# Shaping a nanobody against a Morganellaceae single-stranded DNA-binding protein

The surface covered by the nanobody was a helix and its adjoining strands on a single-stranded DNA-binding protein from Morganellaceae. It offered hydrophobic side chains, acidic groups and accessible backbone. All structures and binding outcomes here were computed rather than measured.

Target sequence: MNKLEMRKAKSIRITTSGTVIKAPERVKTATGKVMATMTIQAESDKRSPYPLKMVAFDINALELMTCQKGNKVTATGRYEWFNGYQLTGAQIVAG

Starting nanobody: QVQLVETGGGLVQAGGSLRLSCAASGNISRLLTLGWYRQAPGKQRELVAAINSIGFRAYADSVQGRFTISRDNAKNAVYLQMNSLTPEDTAVYFCNAREKATSRDYPRKDYWGQGTQVTVSS

Co-folded model of the target and the binder:
């Protein structure tokens, strides 16, 4: 995948489903903004299920914090690479 | 349906305090968060504060340390204590309730109160 294709993939919003494999955690930010992260084993039609880190802010972070390891969730967000696949601006749409 | 009724707005001098209240009624068992948004003239509605079902709170950076959200589960009410008010806090404040996501085929729903005006004079 060339750099242009990587940039297009980075900007794509996706909806994906998976099972929570790392419980949600509040993350300290430099600005004091409320942030939470959670990892799911994401389903894919193009590859084996894979770990996908979800990053959510503010009200969406509060929603993430109600999840538990083993829950099956569906979420939307920007699909990006930051030392691993990440769904940035994540919002749970089913769970 | 969920109904939200706001009270407590008004006019206050800079440096003053106000307490907003929001009572929730109806089919409230599916609510995940309760909170407050505000909208000033010519601006987009923005989150001010929210609290989730397990007690975690979020605040806008601009109100951190000055505003406190709290919840009374027995009364199904949420409160916003606003201290050290400035003219920049002048806005219509809306109570918000957000449902749990239930399935990937059913979009979750937000509910809104009618809004209450807060005006902070210098």
């Amino acid at each position: 995948m060339n750099k242009l294709e990587m940039r297009k993939a980075k900007s794509i919003r996706i909806t994906t489903s998976g099972t929570v494999i790392k419980a949600p955690e509040r993350v300290k930010t430099a600005t004091g903004k409320v942030m939470a992260t959670m990892t799911i084993q994401a389903e894919s039609d193009k590859r084996s299920p894979y770990p996908l880190k979800m990053v959510a802010f503010d009200i969406n972070a509060l929603e993430l914090m109600t999840c538990q390891k083993g829950n099956k969730v569906t979420a939307t967000g920007r699909y990006e690479w930051f030392n691993g696949y990440q769904l940035t601006g994540a919002q749970i749409v089913a769970g | 349906q969920v109904q939200l009724v706001e009270t407590g707005g008004g006019l206050v001098q800079a440096g003053g305090s106000l307490r907003l209240s929001c009572a929730a009624s109806g089919n409230i068992s599916r609510l995940l968060t309760l909170g407050w948004y505000r909208q000033a003239p010519g601006k987009q509605r923005e989150l001010v504060a929210a609290i989730n079902s397990i007690g975690f709170r979020a605040y806008a950076d601009s109100v951190q340390g000055r505003f406190t959200i709290s919840r009374d589960n027995a009364k199904n009410a949420v409160y916003l204590q606003m201290n050290s008010l400035t003219p920049e806090d002048t806005a219509v404040y809306f109570c918000n309730a957000r449902e749990k996501a239930t399935s990937r085929d059913y979009p979750r729903k937000d509910y809104w109160g009618q809004g209450t005006q807060v005006t902070v004079s210098s």

Numbering runs sequentially along each chain, without an antibody scheme. At the start, the binder's CDR1 and CDR2 loops lay against the target helix, around I59, L62, E63, M65 and T66. CDR3 touched both the helix and the target strand at I92 to A94.

Every replacement was made in the binder. Each candidate was built on and compared with the baseline, the best design up to that point, and its replacements were kept only if it improved on that baseline.

## R98N+A101D

In CDR3, R98 rested on target I59, and A101 lay against target I92, V93 and A94. Together, R98N+A101D made the nanobody bind far worse in the prediction. No reliable bound arrangement emerged. Shortening the arginine may have removed support at the helix, or aspartate may have been unwelcome beside a hydrophobic strand; the pair could not distinguish these explanations.

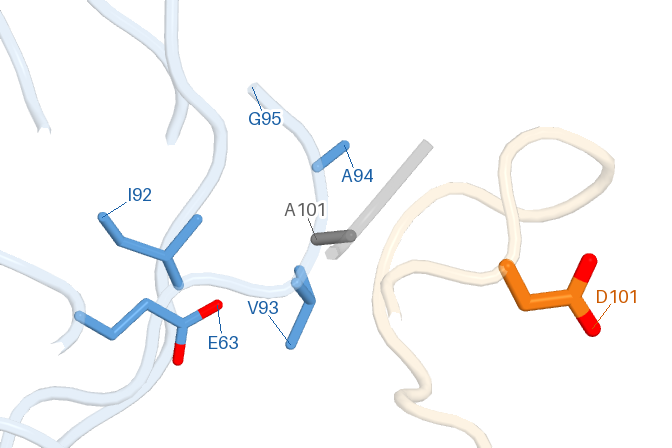
A101D laid onto the earlier design's pose near target E63 and I92 to G95, with the old side chain gray, the new one orange and target residues blue. These views use one predicted model apiece and draw its polar contacts as dashes; the text follows the consensus of the predictions, so the two can differ.

## N52V

N52 in CDR2 hydrogen-bonded to the backbone of target L62 and sat against L62 and T66. With N52V, predicted binding went sharply downward. The binder could no longer be placed with confidence. Valine is close to asparagine in size but has no polar side-chain group, so the missing hydrogen bond was a likely cause.

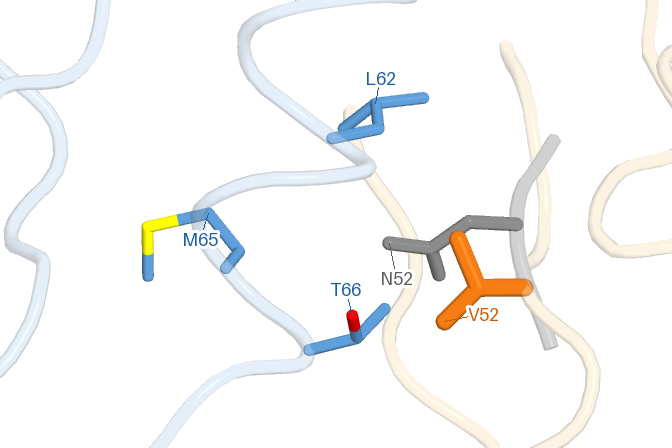
N52V beside target L62, M65 and T66.

## A50M

The methyl group of A50, in CDR2, met target I59. The modelled effect of A50M was reduced engagement with the target, and the binder's position became uncertain. Methionine suits isoleucine chemically, but a spot where alanine already reached the target probably had little room for a longer chain.

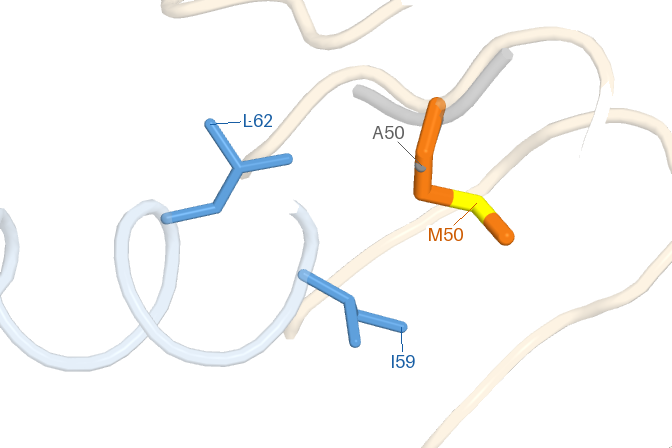
A50M near target I59 and L62.

## N52L

This candidate put leucine in place of the asparagine bonded to the backbone of target L62. The predicted grip of the N52L variant loosened greatly, leaving no dependable pose. Leucine resembles asparagine in shape more closely than valine does, which strengthened the inference that the polar amide mattered.

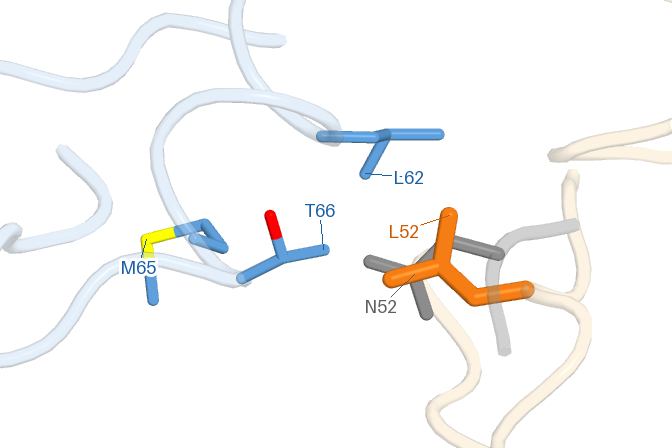
N52L with target L62, M65 and T66.

## F56M

F56 in CDR2 leaned on target M65. F56M made the nanobody bind better in the model and entered the baseline. Methionine kept the M65 contact while also reaching target R26 and L62. Its flexible, unbranched chain probably followed this uneven surface more closely than a rigid ring could.

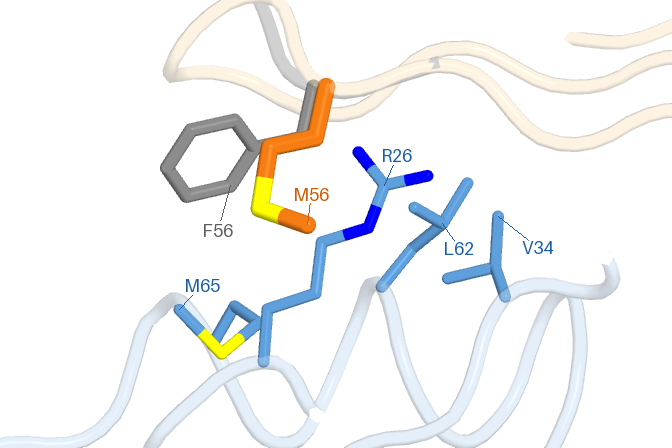
F56M among target R26, V34, L62 and M65.

## I51V+R98S

In this baseline, I51 of CDR2 only grazed target L62, and R98 lightly touched target I59, N60 and E63. The direction of predicted binding for I51V+R98S was steeply downward. V51 still grazed L62, but S98 made no lasting contact, and binder R108 lost its hydrogen bond to the backbone of target I92. Arginine may have helped position CDR3, although the valine could also have contributed by altering the binder's own packing.

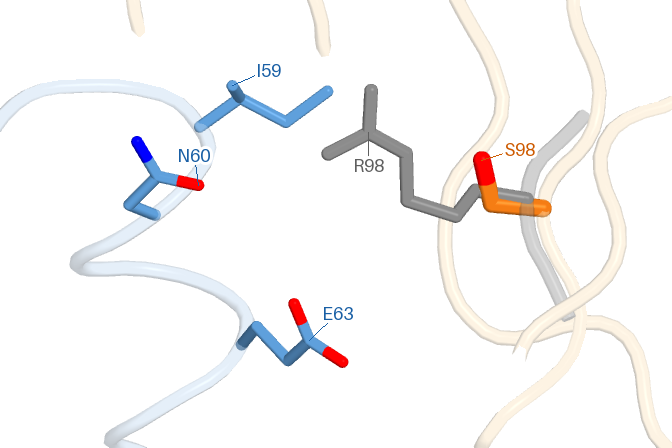
R98S near target I59, N60 and E63.

## P107G

P107 in CDR3 brushed target V93. P107G left computed engagement comparable to the baseline and was not kept. Glycine had no steady contact with the target, while binder R98 settled onto target I59. Neither the proline's light touch nor its rigidity appeared essential.

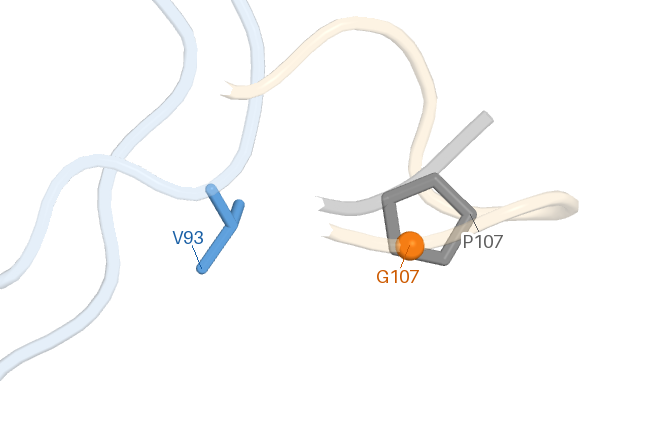
P107G next to target V93.

## N52W

Tryptophan was next tried in place of N52, with its backbone hydrogen bond and its contacts with target L62 and T66. The modelled grip of the N52W variant loosened drastically, and no convincing complex formed. Tryptophan can donate a hydrogen bond, but its large ring system probably could not put the donor where the compact amide had been.

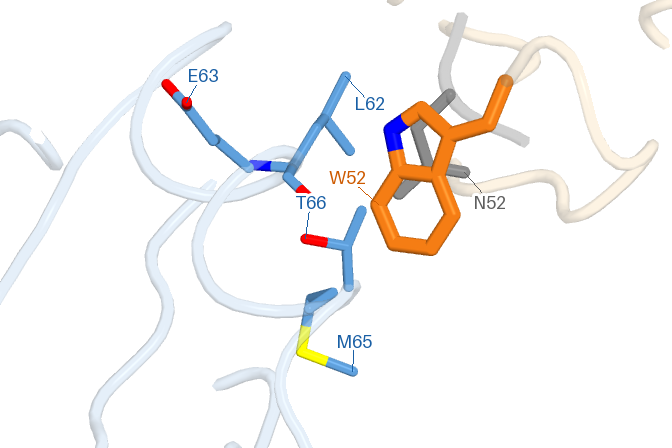
N52W alongside target L62, E63, M65 and T66.

## R104T

R104 in CDR3 made only glancing contact with target T15, T74 and A94. R104T was predicted to make the nanobody bind no differently, so the baseline stood. Threonine touched target T74 and G95 just as lightly. The arginine's length and charge seemed to contribute little here.

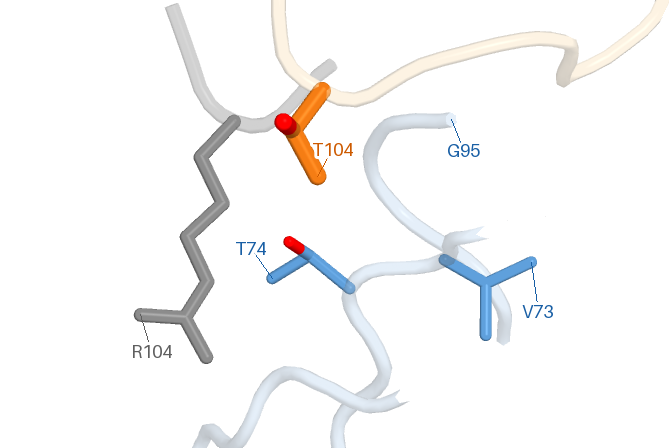
R104T near target V73, T74 and G95, with the old binder laid onto the new pose.

## M56L

M56 spanned target R26, L62 and M65. With M56L, predicted binding moved downward. Leucine retained only the M65 contact, much like the original phenylalanine. All three side chains are hydrophobic, so methionine's advantage probably came from its reach and flexibility.

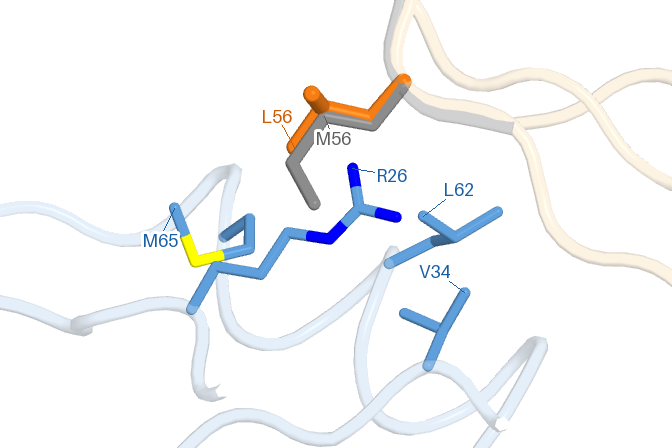
M56L among target R26, V34, L62 and M65.

## R98L+R108S

R98 skimmed target I59, N60 and E63, while R108, also in CDR3, formed a salt bridge with E63 and a hydrogen bond to the backbone of target I92. The computed effect of R98L+R108S was reduced engagement relative to the baseline.

L98 packed against I59 and E63, and S108 kept a bond to I92, but the salt bridge was gone. Binder T33 gained a hydrogen bond to E63, and framework L47 met target V34 and D58. Meanwhile, binder A50, M56 and A58 lost contact with target I59, L62 and D58, respectively. Removing both positive charges near E63 may have shifted the binder, though neither replacement was tested alone.

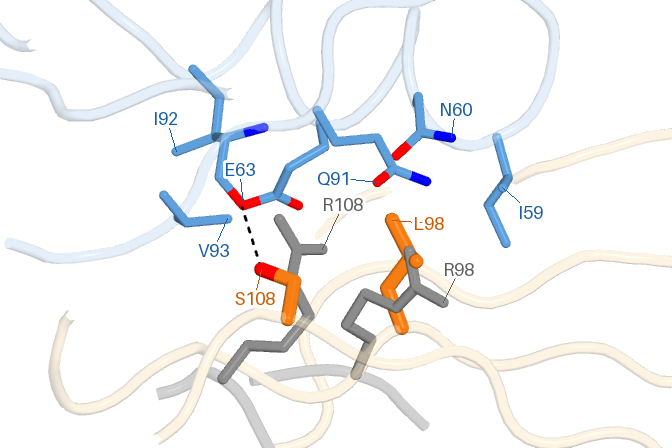
R98L+R108S with target I59, N60, E63 and Q91 to V93.

## S103I

S103 in CDR3 lay at the fringe of target V93, A94 and G95. The predicted grip of the S103I variant neither tightened nor loosened, and serine stayed. Isoleucine found no consistent partner, while packing against target E63 passed from binder L32 to R98. Extra hydrophobic bulk apparently had nothing to rest on.

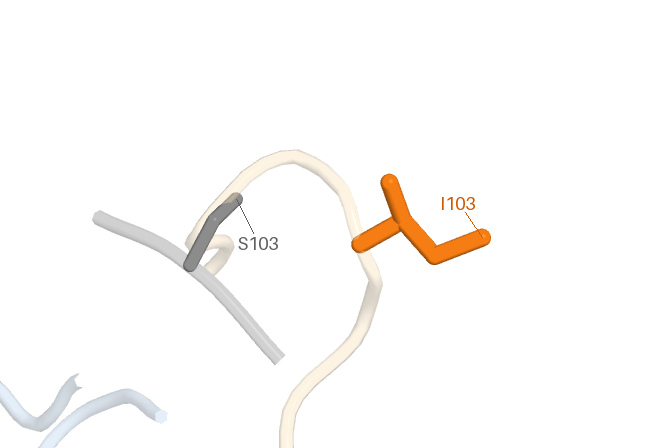
S103I, with the old binder laid onto the new pose and no target residue close enough to draw.

## L32R+R104T

L32 in CDR1 packed against target E63, and R104 had its faint contacts with target T15, T74 and A94. L32R+R104T made the nanobody bind better in the prediction, and both joined F56M in the baseline.

R32 lay along target E63 and T66, hydrogen-bonding to T66 and to the backbone of G95. T104 now packed on target K72 and V73. Binder R98 met target I59, binder K100 met G95, and R108 added a backbone-to-backbone hydrogen bond with target V93. Because R104T alone had been neutral, L32R was the likelier driver, perhaps by linking the helix to the end of the target chain. The two could also have cooperated.

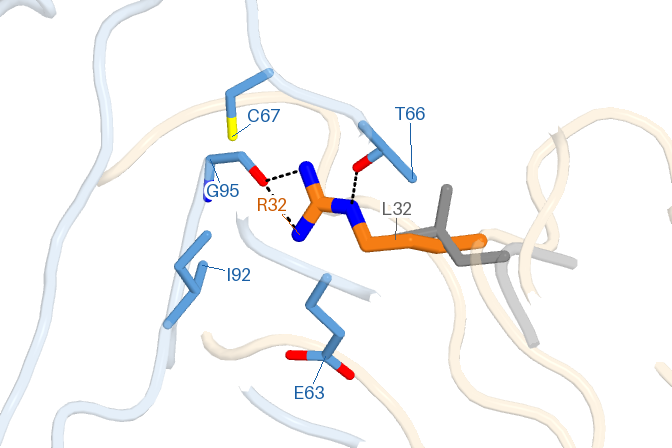
L32R with target E63, T66, C67, I92 and G95.

## A101T

By now, A101 made only slight contact with target A94 and G95. Predicted binding moved upward with A101T, which was carried into the baseline. Threonine hydrogen-bonded to the backbone of G95. Binder K100 gave up its G95 contact, and binder T33 gained one with target L62. A small, neutral hydroxyl-bearing side chain plausibly suited the exposed backbone, supplying a bond that alanine's methyl group could not.

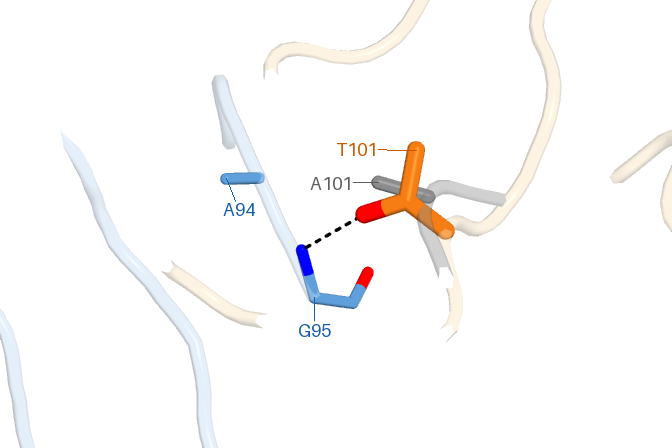
A101T beside target A94 and G95.

## S53R+T104S

S53 in CDR2 just reached target T66, while T104 packed on target K72 and V73 and made a backbone hydrogen bond with T74. S53R+T104S reduced modelled engagement relative to the baseline. R53 rested on T66 and binder T33 bonded to target E63, but S104 kept only faint contacts and lost the T74 bond. Threonine's methyl group may have helped seat the loop, although a cost from the new arginine could not be excluded.

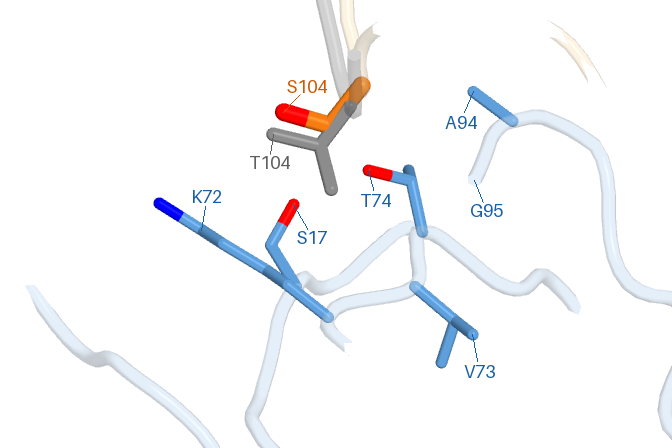
T104S near target S17, K72 to T74, A94 and G95.

## I54E+A58Y

In CDR2, I54 lay on target M65, and A58 fitted against target V34, D58 and L62. The predicted grip of the I54E+A58Y variant loosened. E54 nearly lost M65, Y58 kept the same partners as alanine, and binder T104 gained contact with target A94. Glutamate was probably a poor substitute for hydrophobic cover on M65, and tyrosine added bulk without new partners, but their effects were not separated.

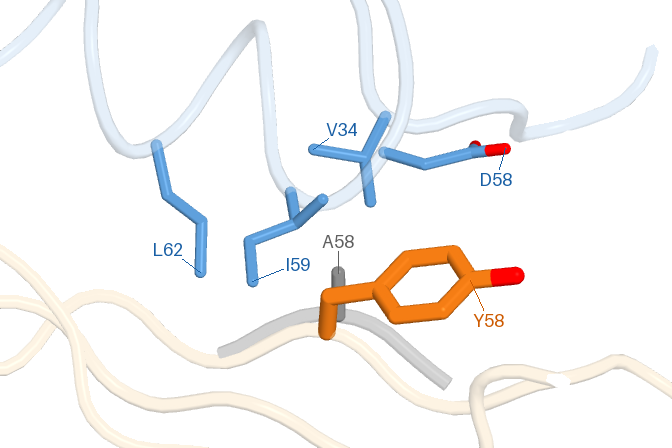
A58Y against target V34, D58, I59 and L62.

## S103T

S103 remained in marginal contact with target A94 and G95. S103T was expected to make the nanobody bind no differently, and it was not retained. T103 formed a backbone-to-backbone hydrogen bond with G95. The contacts did not explain why that brought no benefit, but neither side chain tried here had mattered much.

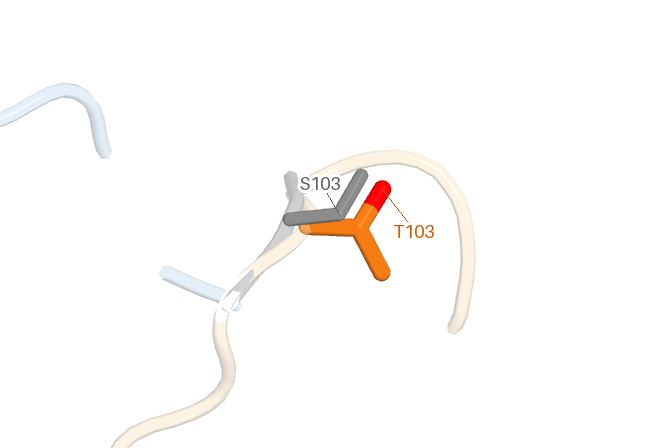
S103T, with no target residue close enough to draw.

## T33R+N52F

T33 in CDR1 nestled against target I59, L62 and E63, and N52 still held the backbone of L62. For T33R+N52F, the direction of predicted binding was strongly downward, with no trustworthy placement of the binder. Losing the amide fitted the earlier results at binder position 52. Arginine may also have crowded the helix, but this candidate could not show that.

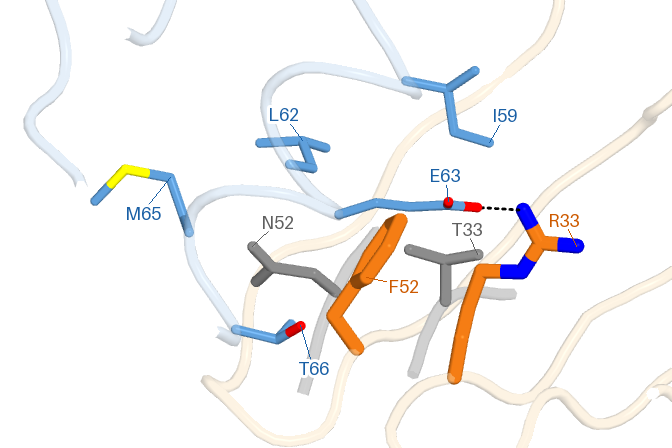
T33R+N52F with target I59, L62, E63, M65 and T66.

## Y59Q

Binder Y59, in CDR2, made fleeting contact with target D58. The effect of Y59Q on computed engagement was negligible, and the baseline was unchanged. Glutamine had no stable target contact, and binder T33 lost its packing on target L62. The tyrosine ring appeared to be peripheral to the interface.

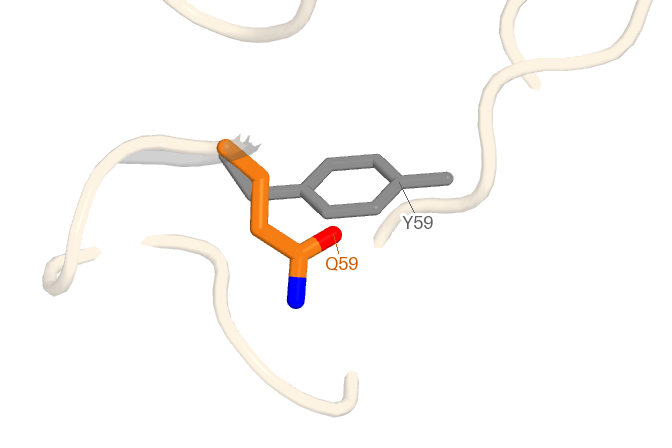
Y59Q, with no target residue near enough to be shown.

## The best design

The best design carried L32R+F56M+A101T+R104T. It was predicted to bind far better than the starting nanobody, and its interface was modelled with confidence.

Final sequence: QVQLVETGGGLVQAGGSLRLSCAASGNISRLRTLGWYRQAPGKQRELVAAINSIGMRAYADSVQGRFTISRDNAKNAVYLQMNSLTPEDTAVYFCNAREKTTSTDYPRKDYWGQGTQVTVSS

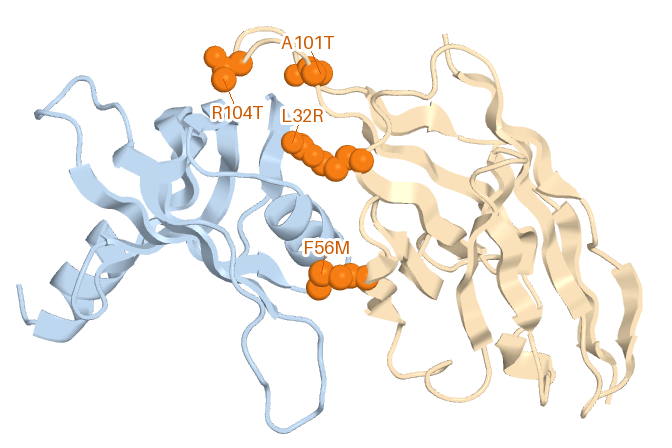
The whole final complex, with the target pale blue, the binder pale orange and side chains that differ from the start as orange spheres.

## What this target wants from a binder

On the target helix, the predictions favored asparagine at binder position 52, bonded to the backbone of target L62, and flexible methionine at 56, spanning target R26, L62 and M65. Small binder residues T33, A50 and A58, together with L47 and I54, completed the cover over target I59, L62 and M65. Of these supporting positions, only 50 was tested alone.

Around target E63, the predictions favored arginines. In the best design, binder R98 and R108 formed salt bridges with it, R98 also bonded to target N60, and R32 bonded to target T66. The evidence for these residues came from paired replacements.

Along the target strands, the favored chemistry was hydrogen bonding involving backbone: binder R32 and T101 with target G95, R108 with target I92 and V93, and T104 with target T74. Threonine helped on its own at 101, whereas at 104 it was kept only alongside L32R. Since G95 ends the sequence shown, its surroundings could differ in a longer protein.

The replacements tried at binder positions 59, 103 and 107 made little predicted difference. The predictions argued against added bulk at 50, leucine at 56, removing the arginines near target E63 and, most consistently, a hydrophobic or aromatic side chain in place of binder N52.